Interviewer: A tryptophan lies among the beta strands of our site on the Stormageddonvirus head-to-tail stopper. The target sequence is: MYIRSCKGHRPPSLTEEIPMNDMMHRPEVSFPLRAIGKGEYEGTKVINGTKVVMNADKSMWAENTWSLHVWTVKADEDGYERYTLIHKSTEWSLKDCRMQAKMIATYEI

The starting binder is a nanobody: DVQLVESGGGLVQPGGSLRLSCAASGRGFSEYNMGWFRQAPGKEREFVVAINNGGNTADAVSLEGRFTISRDNAKNTVYLQINSLRPEDTAVYYCASTLDSNILLLPLEGVYDYWGQGTLVTVSS

How do they meet?

Designer: All the structures and binding outcomes here come from computation rather than measurement. Numbering is sequential along each chain, not by an antibody scheme. The binder's T57 and D59 in CDR2, with framework V61, pair backbone to backbone with the target strand running from E81 to L85. Binder A58 and the CDR3 residues L104 and P107 rest against the target's tryptophan, W71.

Interviewer: What happens with G55R, L108N and D113S together?

Designer: They are predicted to boost binding, and all three enter the running best. In CDR2, glycine 55 only grazes target Y80, whereas arginine lies against it. Binder positions 108 and 113, in CDR3, make no lasting contact before or after. The added packing is a plausible cause, but this trial isolates none of the substitutions.

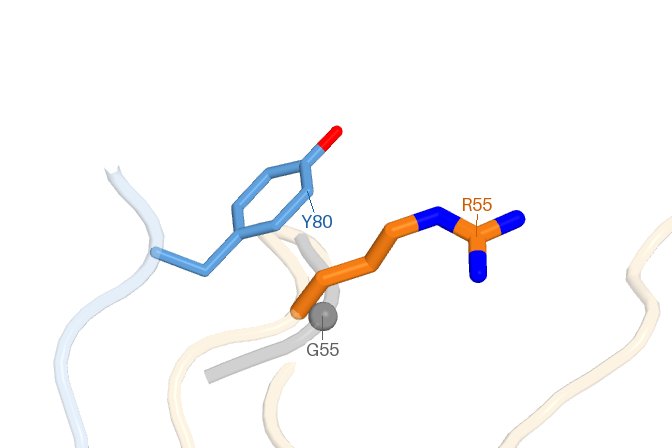
G55R beside target Y80, with the old side chain gray, the new one orange and target residues blue. Only one of the repeated predictions is pictured each time, with dashes for its possible hydrogen bonds; the discussion ignores those that don't recur across predictions.

Interviewer: What about N56R, I103V and L104H?

Designer: The predicted effect is negative. Binder position 56 trades a hydrogen bond to the backbone of target E81 for a salt bridge with that residue, while valine 103 keeps the contact with target Y83. Leucine 104 touches target E42, V53, N55, W71 and Y83; histidine keeps N55 and W71 and hydrogen-bonds to target D57. Lost hydrophobic packing may outweigh the new polar contacts, though the substitutions cannot be separated.

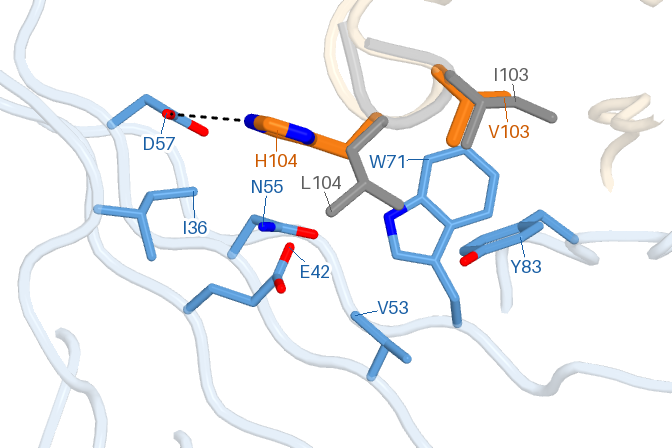
L104H and I103V, with target residues including V53, D57, W71 and Y83.

Interviewer: And N56E alone?

Designer: It is predicted to diminish binding. Glutamate reaches target Y83, but gives up the hydrogen bond to the target's E81 backbone and brings a negative charge near that acidic residue. Both the lost bond and the repulsion probably count against it.

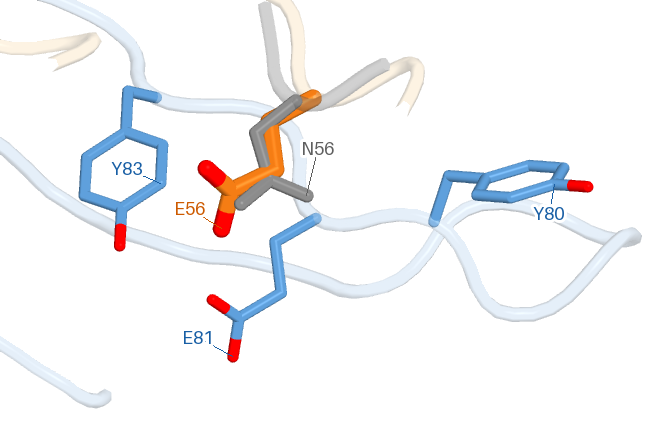
N56E near target Y80, E81 and Y83.

Interviewer: How does L105Y fare?

Designer: Its predicted effect is positive, so it joins the running best. Leucine at this CDR3 position just brushes target N55 and D57. Tyrosine rests against that aspartate and hydrogen-bonds to it, suggesting that a longer side chain with a polar end suits this polar patch.

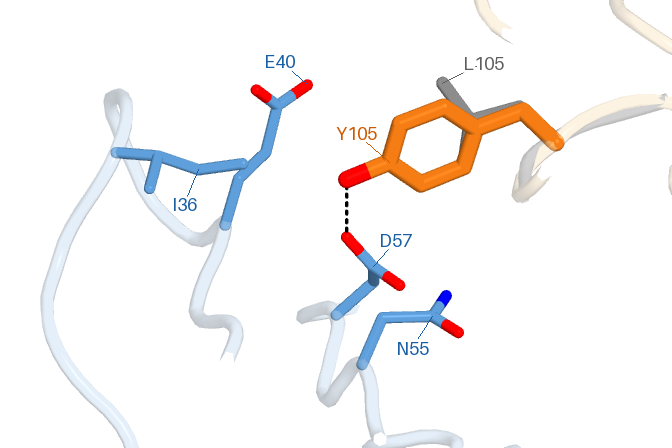
L105Y with target I36, E40, N55 and D57.

Interviewer: What does N56Q do?

Designer: Predicted binding is essentially unchanged, and asparagine stays. Asparagine bonds to the backbone of target E81, and glutamine also finds a hydrogen bond to E81. One neutral amide seems able to stand in for the other.

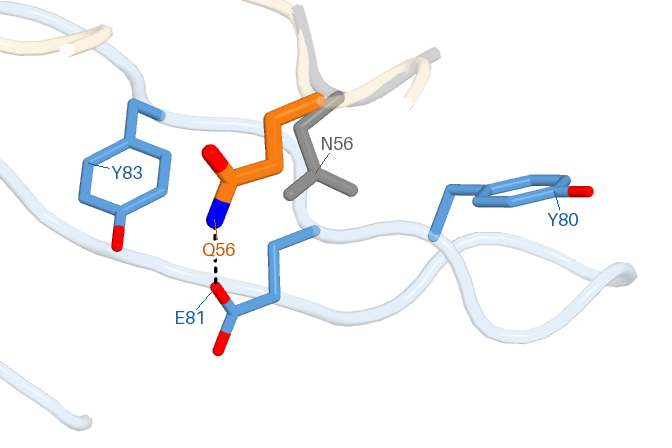
N56Q beside target Y80, E81 and Y83.

Interviewer: And D59W?

Designer: That is predicted to diminish binding sharply. In the running best, the binder's aspartate forms a salt bridge with target R82 and a hydrogen bond with T84. Tryptophan leans on R82 and keeps the backbone pairing, but loses both of those polar interactions. The binder also shifts, and its Y105 loses the bond to target D57. A small acid appears to help hold the paired strands in place.

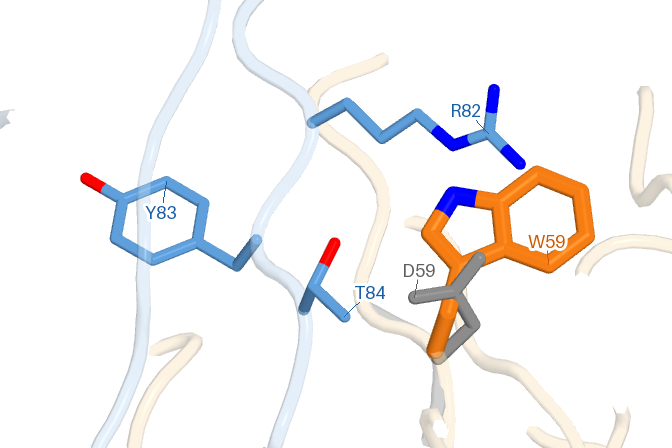
D59W with target R82, Y83 and T84.

Interviewer: What comes of combining N56S, D59Y and L104F?

Designer: The predicted effect is strongly negative. The original residues bond to target E81, R82 and T84 and fill the space around V53, W71 and Y83. The variant cannot be placed reliably on the target, so there are no new contacts to interpret and no way to single out a substitution.

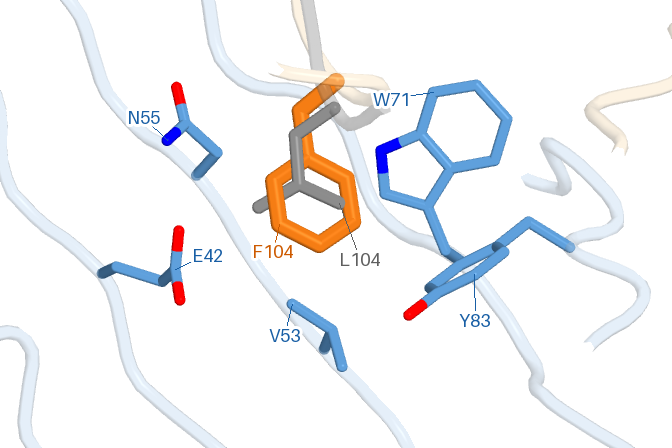
L104F with target E42, V53, N55, W71 and Y83.

Interviewer: What about P107I?

Designer: This substitution is predicted to boost binding and is carried forward. Proline and isoleucine both sit against target W71, so the contacts alone do not explain the gain. Isoleucine may cover the indole ring better, or removing proline may let CDR3 settle more comfortably.

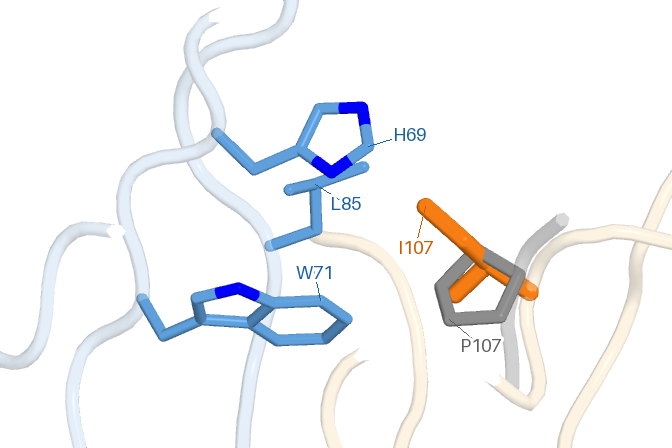
P107I among target H69, W71 and L85.

Interviewer: And Y105R?

Designer: The predicted effect is neutral, and the running best keeps tyrosine. Arginine gives up the contacts with target D57 and only skims target E40, so the tyrosine's hydrogen bond seems dispensable. Perhaps a positive charge near these acids compensates, though the contacts do not establish that.

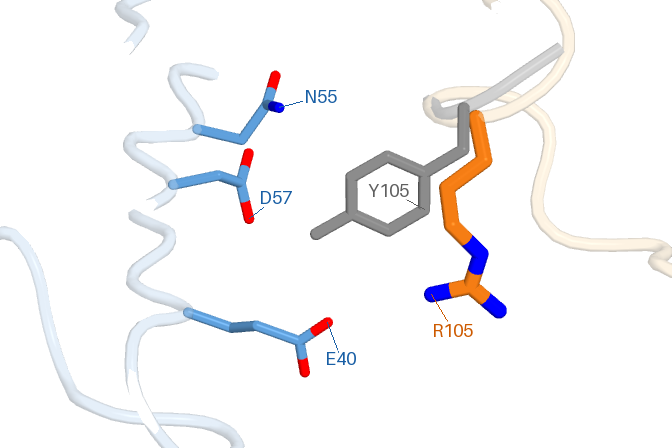
Y105R near target E40, N55 and D57.

Interviewer: How does the trial with T57H, Y105L and I107N turn out?

Designer: Together they are predicted to diminish binding greatly. Histidine keeps threonine's backbone pairing and adds a hydrogen bond to target D76 and contact with R82. However, leucine 105 lets go of target D57, asparagine 107 puts a polar amide against target W71, and binder L104 loses target N55. Two earlier gains are removed at once, which may explain the drop without saying much about histidine.

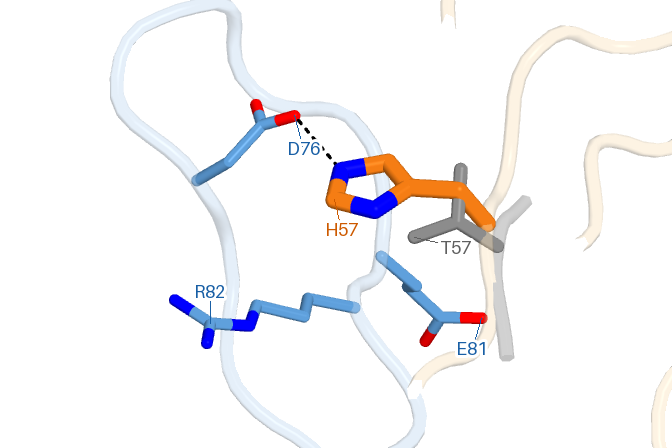
T57H with target D76, E81 and R82.

Interviewer: What does I103Y do?

Designer: It has a large negative effect on predicted binding. Tyrosine keeps isoleucine's contact with target Y83 and even adds a hydrogen bond to it, but the neighbouring binder L104 loses target E42 and V53. The larger ring probably unseats that leucine, at a cost the extra bond cannot repay.

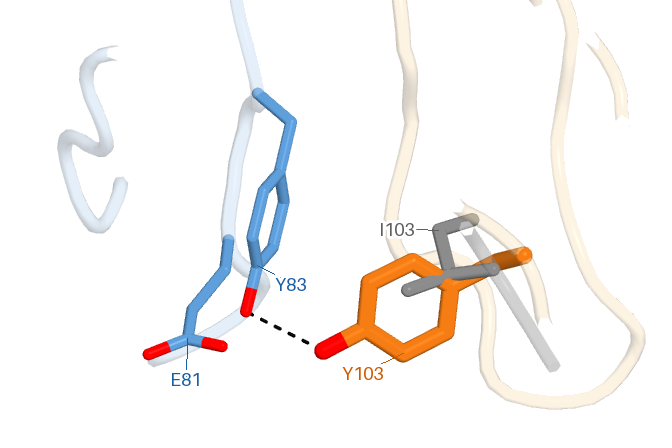
I103Y beside target E81 and Y83.

Interviewer: And R55Y?

Designer: Binding is predicted to stay about level, so arginine remains. Either side chain lies against target Y80, which suggests that this contact depends more on surface than on charge.

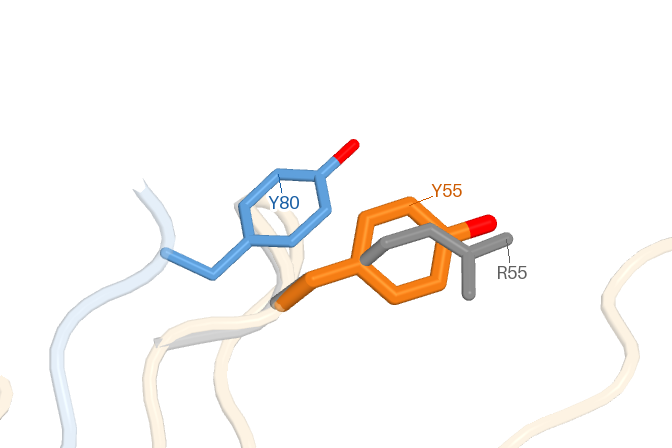
R55Y beside target Y80.

Interviewer: What about N108D?

Designer: No real change is predicted, and asparagine is retained. It scarcely reaches target H69, and aspartate has no persistent contact. This binder position is probably too peripheral for the added charge to matter.

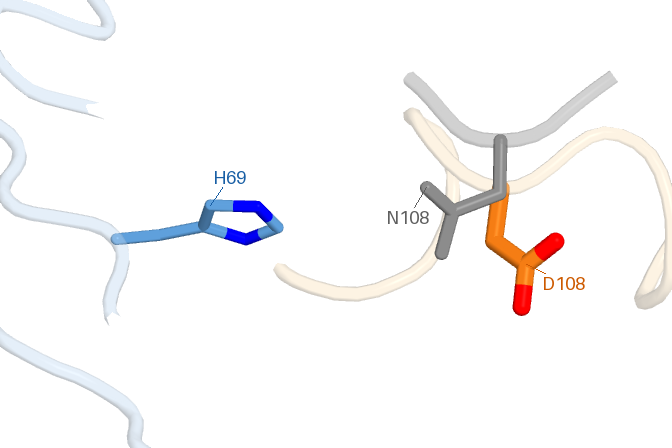
N108D near target H69.

Interviewer: How does N56Y fare?

Designer: The predicted effect is negative. Tyrosine lies against target E81 and Y83 but lacks asparagine's hydrogen bond to the E81 backbone. Elsewhere, binder I51 gains contact with target Y80, and binder R55 bonds to the backbone of target D78 and E81. These additions apparently fail to offset the lost bond or the extra bulk.

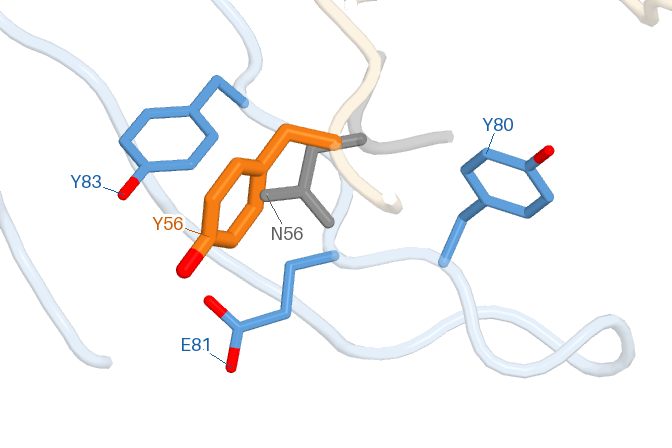
N56Y with target Y80, E81 and Y83.

Interviewer: And N56H?

Designer: Predicted binding holds steady, and the running best is unchanged. Histidine preserves the bond to the target's E81 backbone and also touches Y80. Asparagine, glutamine and histidine can all offer E81 a hydrogen bond from an uncharged side chain, which may be why they fare alike.

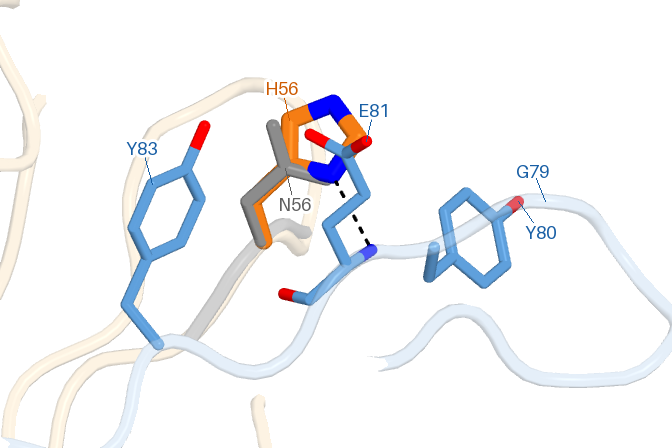
N56H with target G79, Y80, E81 and Y83.

Interviewer: What happens with A58I?

Designer: It is predicted to diminish binding severely. The binder's alanine sits against target W71. Isoleucine touches Y83 as well, but binder L104 then loses target E42, V53 and N55. The two binder side chains seem to share a limited space, so enlarging this one crowds out the leucine.

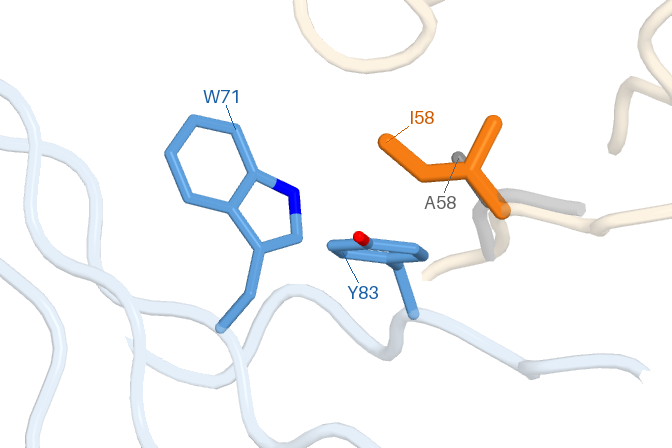
A58I beside target W71 and Y83.

Interviewer: What about G54L, L104V and Y105P together?

Designer: Their predicted effect is very negative. Binder position 54 hardly meets target Y80 as either residue. The shorter valine 104 keeps target W71 and Y83 but no longer reaches E42, V53 or N55, and proline 105 loses target D57. The CDR3 losses look the likelier cause, though neither is tested alone.

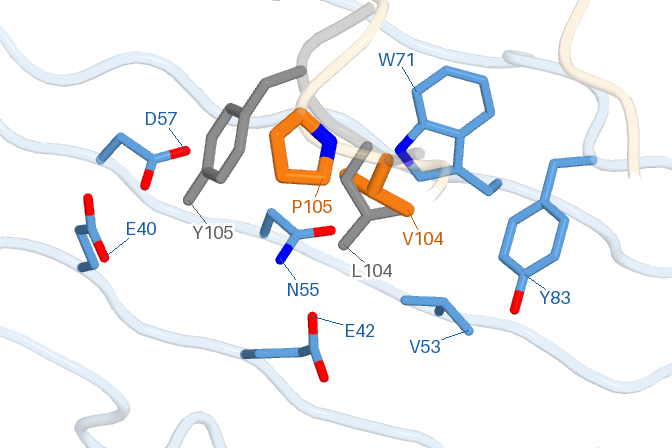
L104V and Y105P, with target residues including E42, V53, N55, D57, W71 and Y83.

Interviewer: And T57D?

Designer: It is predicted to diminish binding steeply. The binder's threonine pairs through its backbone with target E81 and Y83, while the variant has no dependable placement from which to read contacts. Aspartate is a poor strand former and would lie near acidic target residues, but either explanation is conjecture.

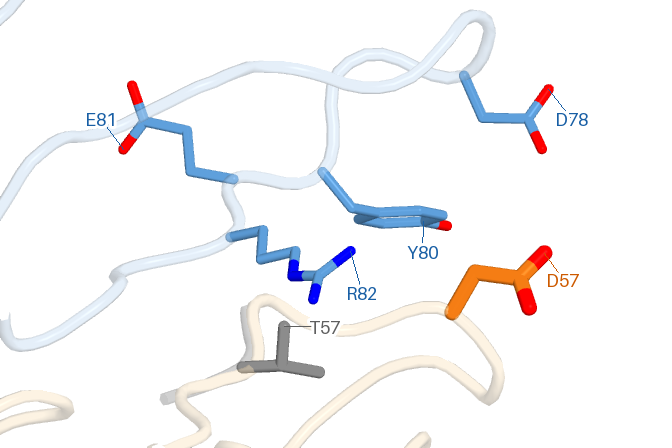
T57D laid onto the earlier design's pose, with target D78, Y80, E81 and R82.

Interviewer: Which design is best overall?

Designer: The one carrying G55R, L105Y, P107I, N108 in place of leucine, and D113S. It is predicted to bind far better than the start, with a confidently modelled interface. Its sequence is: DVQLVESGGGLVQPGGSLRLSCAASGRGFSEYNMGWFRQAPGKEREFVVAINNGRNTADAVSLEGRFTISRDNAKNTVYLQINSLRPEDTAVYYCASTLDSNILYLINEGVYSYWGQGTLVTVSS

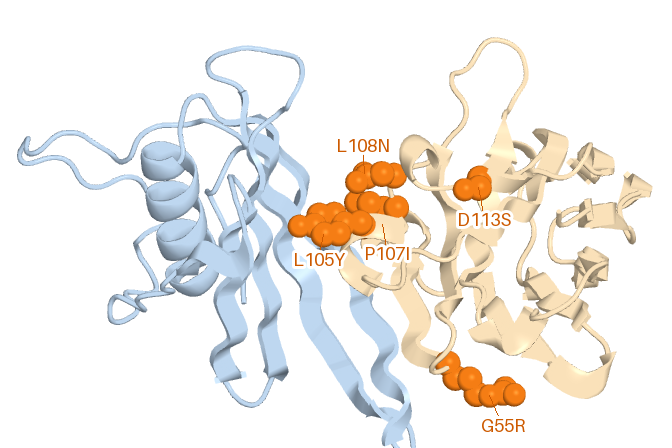
The final complex, with the target pale blue, the binder pale orange and the side chains that differ from the start as orange spheres.

Interviewer: So what does this target want from a binder?

Designer: The predictions favor backbone pairing from binder positions 57, 59 and 61 to the target's E81 to L85 strand. Along it, they favor threonine over aspartate at 57, aspartate at 59 to meet target R82 and T84, and a modest, neutral hydrogen-bond donor at 56: asparagine, glutamine or histidine.

Over target W71 and Y83, they favor a snug aliphatic cluster of binder A58, I103, L104 and I107. The edges allow more choice, with tyrosine or arginine serving at binder 105 near the target's acids, and likewise at 55 against target Y80.

They disfavor glutamate, arginine or tyrosine at binder 56, a large aromatic at 59, and extra bulk at 58 or 103, where added contacts come at the expense of L104's packing.